# Sequence edits in a minibinder against a Pam3 gp18 domain-containing protein

The target is a cyanophage baseplate Pam3 plug gp18 domain-containing protein from Vibrionaceae.

Target sequence: MKVKFSFNTYYSETRVSVTLDSVGYDIELIWLDVEELWIASVYQNGRAVTEGRVVVVDMDLFGNIPNVGKLTFEGEKPNRNNIGVDCFLFYYEVSNV

Starting binder sequence: MSPEEFLDRILEKLDALEREFERIVEEKGGKADEDRVERLIRALRAVRKIARGAANGDNPLSPPGIPSKEDLEFIEERFRRLAERIERLRRLLD

A model of the two together, with the target as the first chain:
């Protein structure tokens, strides 16, 4: 199963809370004006699952975590204005692979 | 990139953020640009998260060496001091 995320990127710092495979996560995006890139961090119960990751497409944010699905941005190269427009975050469940 | 190069880049960014803060403080007339302060706070939080991610070894595609405990404590103390100075400035603007 594939889950698509919606961030409010009007703000340069934004967060969504989601449940993936019955586990709750907070996913945070921070825009760096000088570097012109997004930084992604993922938390479970306030504990960092991964932190300070440069957002690039086709990179699994959960890549170092066994028995968890794939969390990746897909689409065009990320910029300030295209998250949720032509660059999307998707989650792919383990049990359906 | 080596662990030493990564640590040096984090410290260089922290130094740049401190210089930006000093520039904001030096602006006279009591009109600090609230947008500049907000961008500075956001950048500082992001740099801290990048350093913490590297220290925890949770970035499998960009694994710098783990900074020493002393290096991480040094970075965290600099973050804390700068954040306190920025918060003091924010209170003066209100």
């Amino acid at each position: 199963m594939k889950v698509k995320f919606s961030f409010n990127t009007y703000y340069s710092e934004t967060r969504v809370s989601v449940t993936l495979d019955s586990v709750g996560y907070d996913i945070e995006l921070i825009w760096l004006d000088v570097e012109e890139l997004w930084i992604a961090s993922v938390y479970q119960n306030g504990r960092a699952v991964t932190e300070g990751r440069v957002v690039v497409v086709d990179m699994d944010l959960f890549g170092n975590i066994p028995n968890v699905g794939k969390l990746t941005f897909e689409g065009e190269k990320p910029n300030r204005n295209n998250i949720g427009v032509d660059c999307f975050l998707f989650y792919y469940e383990v049990s359906n692979v | 990139m080596s662990p030493e190069e990564f640590l040096d880049r984090i410290l260089e960014k922290l130094d740049a953020l401190e210089r930006e803060f000093e520039r904001i403080v030096e602006e006279k007339g009591g009109k600090a640009d609230e947008d500049r302060v907000e961008r500075l706070i956001r950048a500082l939080r992001a740099v801290r998260k990048i350093a913490r991610g590297a220290a925890n070894g949770d970035n499998p595609l960009s694994p710098p060496g783990i900074p020493s405990k002393e290096d991480l404590e040094f970075i965290e103390e600099r973050f804390r001091r700068l954040a306190e100075r920025i918060e003091r400035l924010r209170r003066l603007l209100d």

All structures and effects of sequence changes described here come from computational prediction, not measurement.

## G to K at position 53

Changing G to K at binder position 53 gives a large predicted loss in binding. The glycine, in helix 2, only grazes target E51, and the mutant has no reliable bound pose. Lysine might seem a good partner for glutamate, but there is probably no room here for its side chain. The starting sequence remains the working design.

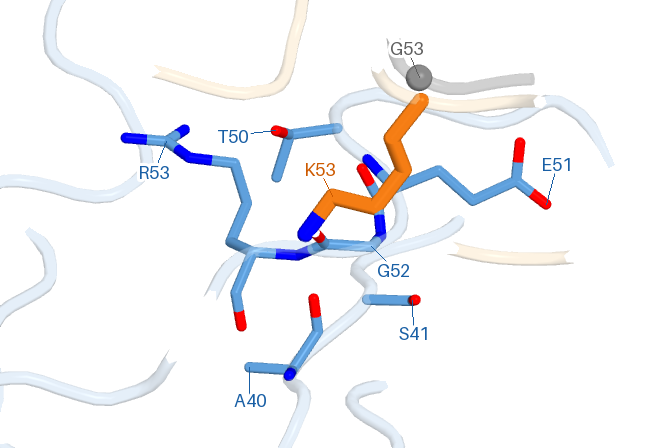
G to K at position 53, overlaid on the earlier pose near target S41, T50, E51 and G52, with the old residue gray, the new one orange and the target blue. Each close-up shows one of several predicted models, with close polar atoms joined by dashes; a bond that most other predictions lack is treated as absent in the text.

## D to G at position 58

With D to G at position 58, predicted binding is essentially unchanged. The loop aspartate rests against target T50 and hydrogen-bonds to the backbone of target E51, whereas glycine merely brushes target T50, R53 and N64. The aspartate's contacts thus appear to contribute little. The edit is not kept.

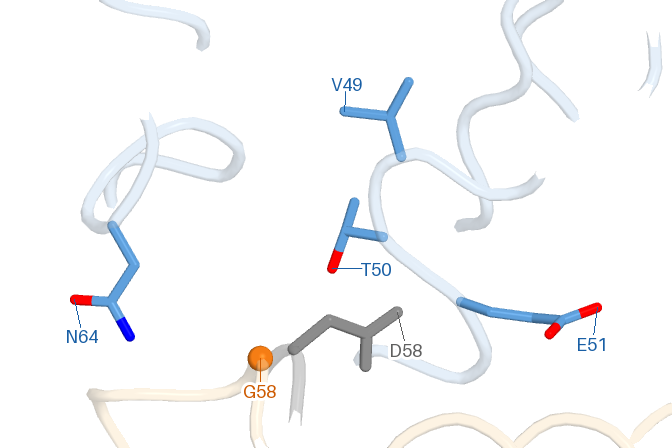
D to G at position 58, beside target V49, T50, E51 and N64.

## D to F at position 58, L to F at 61, S to G at 62

The mutant combining D to F at position 58, L to F at 61 and S to G at 62 is predicted to bind far better. F58 gives up the aspartate's hydrogen bond and lies against target V49, T50 and E51. Positions 61 and 62 previously made no lasting contact; now F61 meets target V54 and G62 skims target R53.

Elsewhere, binder R52 gains a salt bridge to target E51, and binder N59 a backbone hydrogen bond with target R53. Binder R39 takes over the bridge to target D33 from binder R42, which also loses its bond to the target W31 backbone. A more hydrophobic, flexible loop may settle better against the target's strands, though this mutant cannot separate the edits. It becomes the working design.

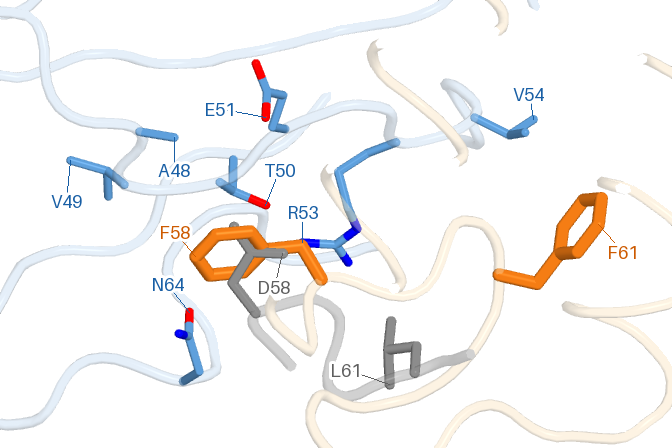
D to F at position 58 and L to F at 61, with target V49, T50, E51, R53 and V54.

## G to D at position 65

G to D at position 65 leaves predicted binding about level. Neither residue holds a contact with the target, so the added charge has no evident partner. Binder F58 slips off target E51 without apparent cost. The working design retains glycine.

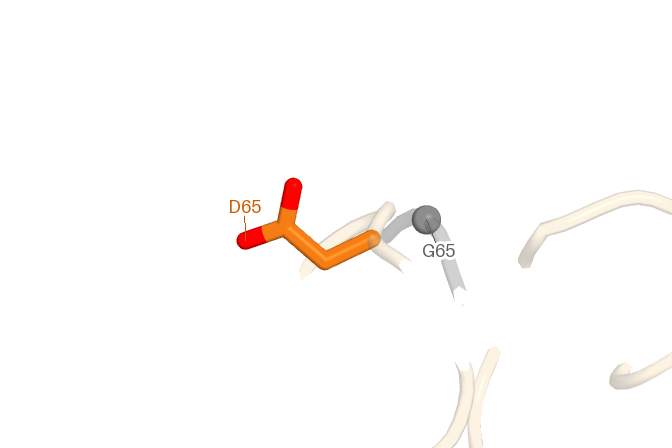
G to D at position 65, with no target residue close enough to show.

## A to N at position 43, R to N at 52, G to D at 65

Together, A to N at position 43, R to N at 52 and G to D at 65 are predicted to diminish binding. In helix 2, A43 only grazes target L32, while N43 presses against it and hydrogen-bonds to target D33. D65 bonds to target N64. However, N52 loses the arginine's salt bridge to target E51, binder R39 stops packing against target D33, and binder P64 leaves target N64. Since D65 alone is neutral, the helix edits are the likelier cause. None is kept.

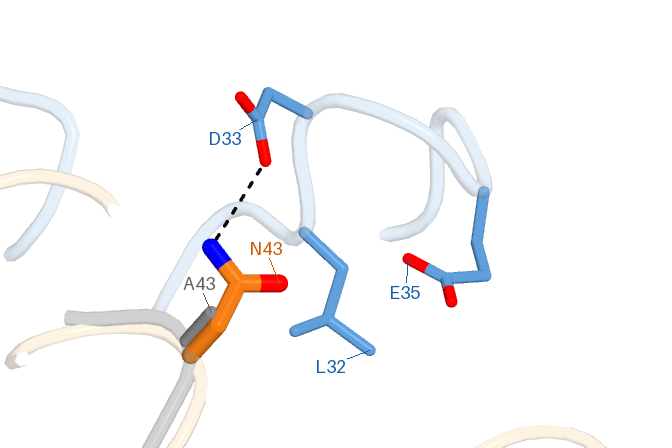
A to N at position 43, near target L32, D33 and E35.

## I to P at position 50, F to Y at 61, G to N at 62

A large predicted loss follows I to P at position 50, F to Y at 61 and G to N at 62. No dependable pose remains. In the working design, I50 sits on target I39 and G52, F61 meets target V54, and G62 skims target R53. Proline may both distort helix 2 and remove a hydrophobic anchor, although the loop edits could contribute. The mutant is discarded.

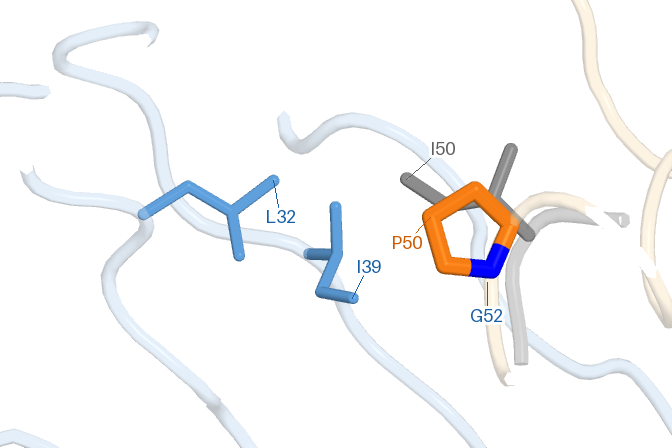
I to P at position 50, with target L32, I39 and G52.

## R to Y at position 42, R to L at 52, G to V at 53

With R to Y at position 42, R to L at 52 and G to V at 53, the binder is predicted to bind much worse. Its placement on the target becomes uncertain. The edits replace an arginine lying on target S12 and I30, another bridging to target E51, and the glycine next to that glutamate. Crowding at position 53 would fit the earlier lysine result, but is not isolated here. The working design stands.

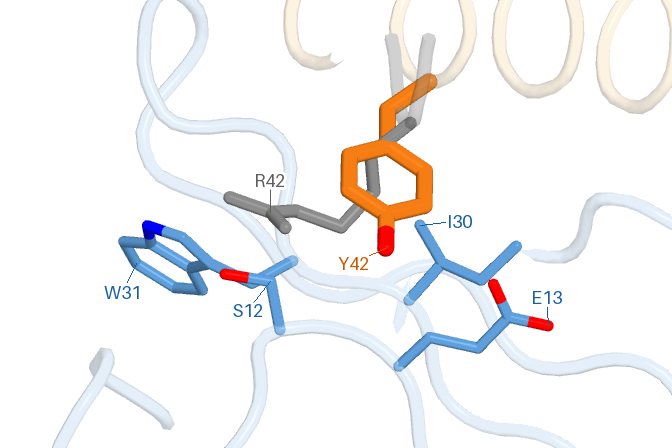
R to Y at position 42, near target S12, E13, I30 and W31.

## F to W at position 58

F to W at position 58 makes no appreciable difference to predicted binding. Tryptophan keeps the contacts with target V49, T50 and E51, reaches target A48, and hydrogen-bonds to the target V49 backbone. The site evidently accommodates either aromatic ring, but the extra contacts bring no clear benefit. F58 stays.

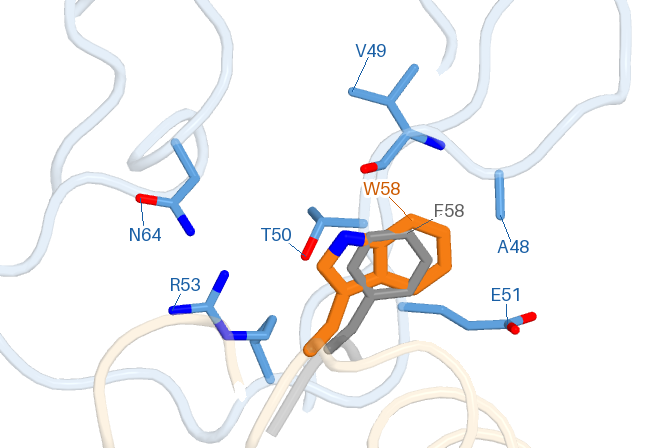
F to W at position 58, with target A48, V49, T50 and E51.

## R to L at position 52, F to I at 74, R to Y at 81

R to L at position 52, F to I at 74 and R to Y at 81 are jointly predicted to diminish binding sharply. L52 cannot form the salt bridge and scarcely reaches target E51. In helix 3, F74 had covered target L37 and V54, and R81 had leaned on target V34; neither replacement holds a contact.

Binder K13 and R42 gain salt bridges to target E35 and D33, respectively, while binder R39 loses its bridge to target D33 and binder K49 its bridge to target E51. Uncovering the hydrophobic patch under helix 3 plausibly explains part of the loss. The edits are dropped.

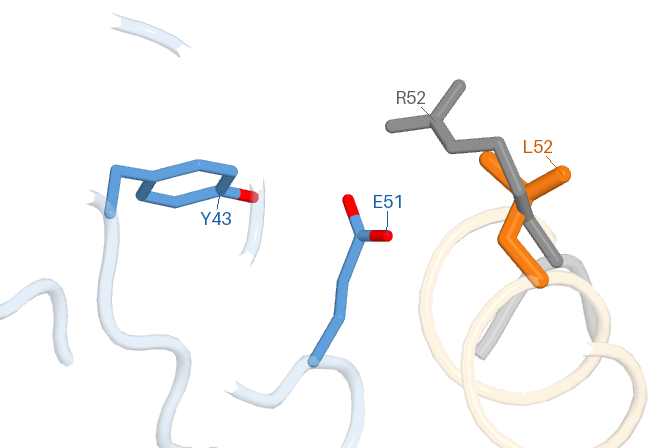
R to L at position 52, near target Y43 and E51.

## R to H at position 45, R to L at 52, F to I at 58

The mutant with R to H at position 45, R to L at 52 and F to I at 58 is predicted to bind worse. R45 bridges to target E13 and E28, whereas the shorter, mostly neutral histidine only hydrogen-bonds to E13. Binder L52 and K49 both lack the earlier bridges to target E51. I58 contacts target T50, E51 and R53 but misses V49. Binder R42 gains a bridge to target E13, yet weaker charge pairing overall may underlie the loss. The mutant is not adopted.

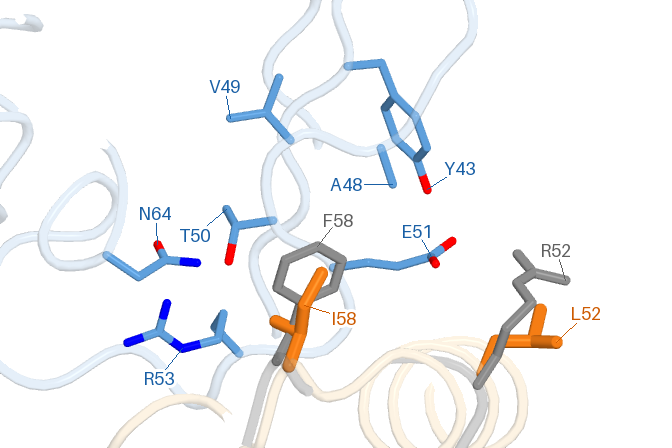
F to I at position 58 and R to L at 52, with target Y43, V49, T50, E51 and R53.

## R to H at position 52

Predicted binding holds steady after R to H at position 52. Histidine replaces the salt bridge to target E51 with a hydrogen bond and close packing. Binder K49 also loses its bridge to that glutamate, so these two bridges seem dispensable, at least while a polar contact remains. The working design keeps R52.

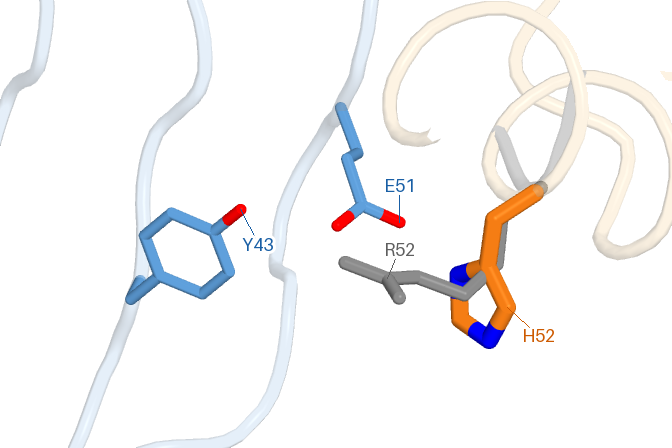
R to H at position 52, beside target Y43 and E51.

## F to L at position 61

F to L at position 61 is predicted to boost binding. Both side chains rest on target V54, so the contacts do not explain the gain, though the smaller leucine may fit more easily. Because this restores the starting residue, the earlier loop gain appears to come from F58, G62 or both. The mutant becomes the working design.

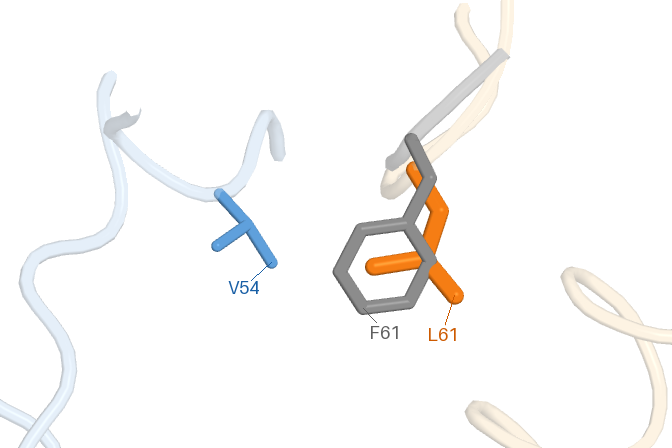
F to L at position 61, against target V54.

## G to E at position 30, A to N at 43, G to D at 65

Combining G to E at position 30, A to N at 43 and G to D at 65 produces a predicted loss. Position 30, in helix 1, and position 65 stay clear of the target. N43 again hydrogen-bonds to target D33 while binder R39 stops packing there, and binder R42 regains its bond to the target W31 backbone. The asparagine may disturb this region, or the acidic additions may suit the acidic target face poorly. The edits are set aside.

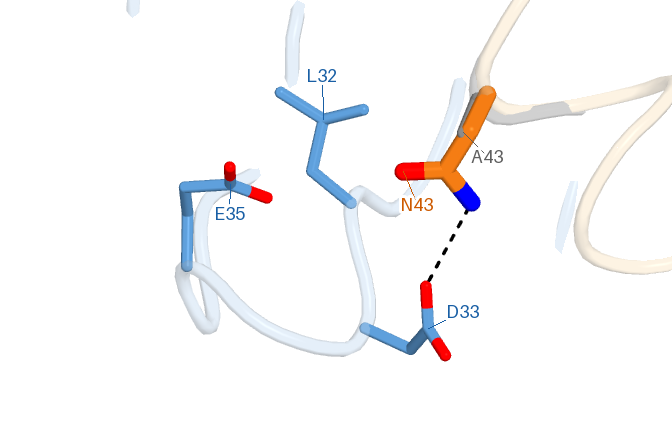
A to N at position 43, with target L32, D33 and E35.

## K to Y at position 49, I to V at 50, R to Y at 52

K to Y at position 49, I to V at 50 and R to Y at 52 bring a large predicted loss. No trustworthy pose is found. K49 had lain across target I30, bridged to target E28 and E51, and hydrogen-bonded to target Y43. Tyrosines at 49 and 52 remove positive charge and add bulk, while valine shortens the side chain facing target I39 and G52. Any of these could matter, and none is carried forward.

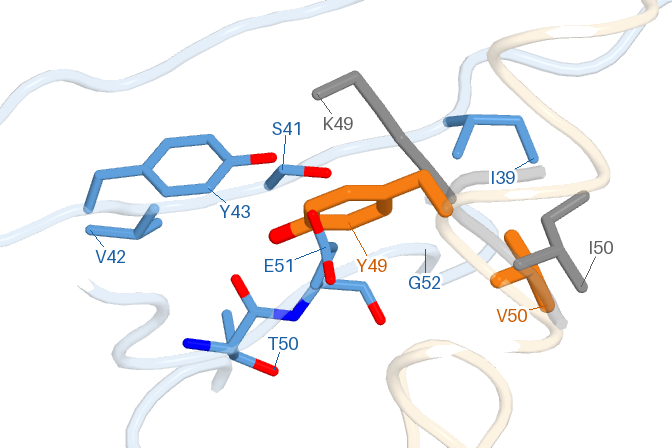
K to Y at position 49 and I to V at 50, overlaid on the earlier pose near target I39, Y43, E51 and G52.

## A to N at position 43, N to L at 56, L to P at 72

The binder is predicted to bind far worse with A to N at position 43, N to L at 56 and L to P at 72. N43 sits more firmly on target L32 than alanine does, and L56 newly brushes target A48 and E51. Position 72 makes no contact with either side chain, but nearby binder F74 comes away from target L37 and V54. This suggests that proline disturbs helix 3. The working design is unchanged.

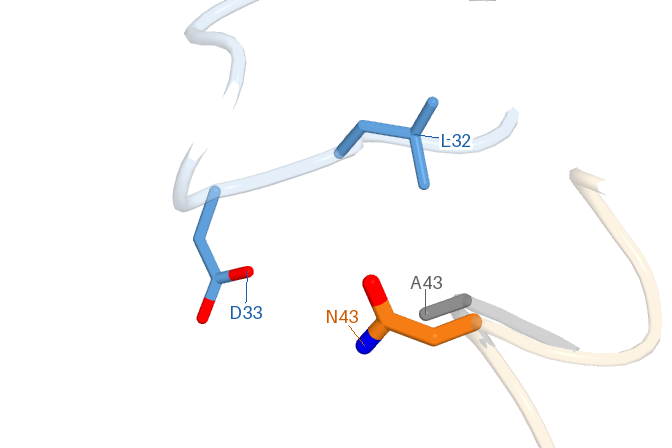
A to N at position 43, beside target L32 and D33.

## R to E at position 23, A to N at 43, G to D at 65

R to E at position 23, A to N at 43 and G to D at 65 are predicted to diminish binding greatly. Positions 23 and 65 remain out of contact, N43 engages target L32 and D33, and binder R42 and G62 gain hydrogen bonds involving the backbone at target W31 and R53. These contacts do not account for the loss. Reversing a charge in helix 1 might affect the binder's fold or its attraction to the acidic surface. The mutant is rejected.

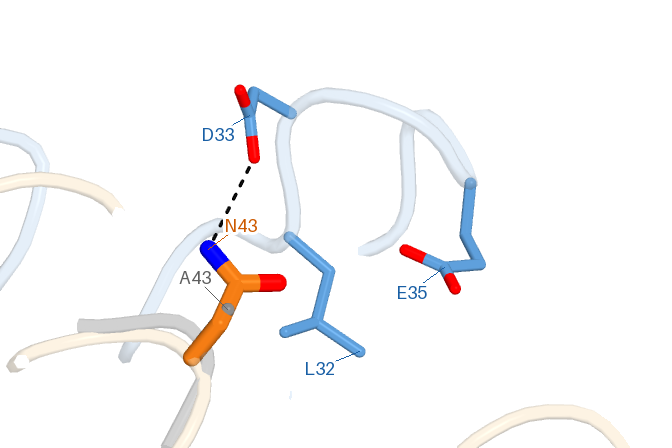
A to N at position 43, near target L32, D33 and E35.

## L to P at position 72

On its own, L to P at position 72 causes a large predicted loss. Neither residue contacts the target, yet binder F74 again leaves target L37 and V54, and reshuffled salt bridges at target D33 and E35 do not compensate. Proline lacks the backbone NH that helices use for hydrogen bonding, so it probably displaces F74 by distorting helix 3. This edit alone could account for the loss in the earlier P72 mutant. L72 is retained.

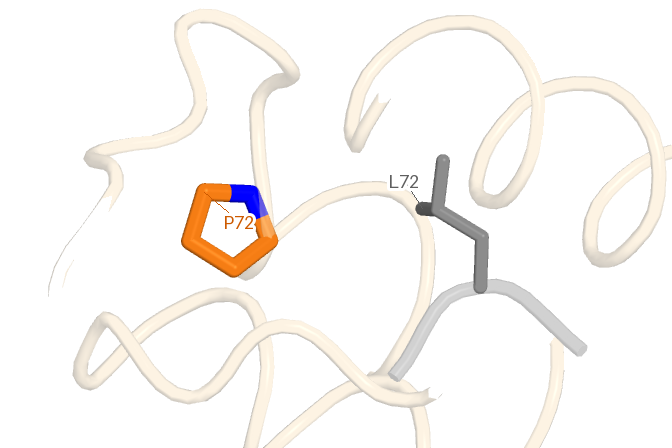
L to P at position 72, with the earlier binder overlaid on the new pose and no target residue near enough to show.

## Final design and what the predictions favor

The best design overall is the mutant that restores L61. It differs from the start only by D to F at position 58 and S to G at 62, and is predicted to bind far better, with a confidently modelled interface.

Final binder sequence: MSPEEFLDRILEKLDALEREFERIVEEKGGKADEDRVERLIRALRAVRKIARGAANGFNPLGPPGIPSKEDLEFIEERFRRLAERIERLRRLLD

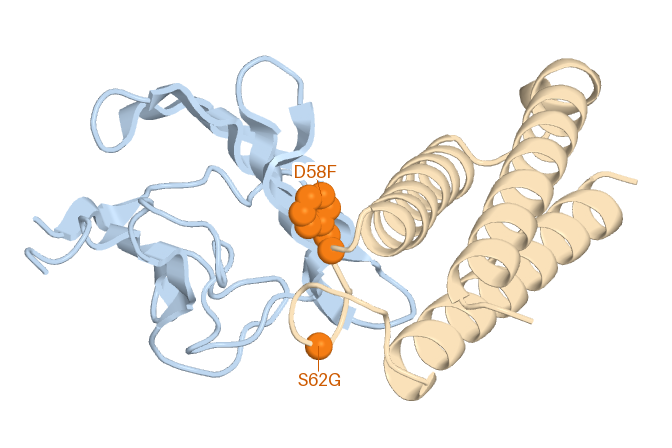
The final complex, with the target pale blue, the binder pale orange and side chains that differ from the start as orange spheres.

The predictions favor hydrophobic contacts on the target's strands, flanked by positive charge. In helix 2, binder A46 and I50 cover target I30, L32, I39 and G52. Long basic side chains at binder 39, 45 and 49 pair with target D33, E13 and E28, while binder R42 lies on target S12 and I30. Arginine or histidine at 52 serves target E51.

In the loop, the favored combination is an aromatic residue at 58 over target V49 to E51, leucine at 61 on target V54, and glycine at 62. Binder N59 and P60 add backbone hydrogen bonds with target R53 and V54. Helix 3 places F74 on target L37 and V54, and R78 and R85 against target E35 and D33.

The predictions argue against lysine, and probably other bulky residues, at 53, and against proline in the binding helices, even at a position that does not touch the target. Mutants carrying N43, shortening F74 or replacing R45 or K49 all fare worse in prediction, although those edits appear only in combinations. An extra hydrogen bond or contact does not by itself signal a predicted gain.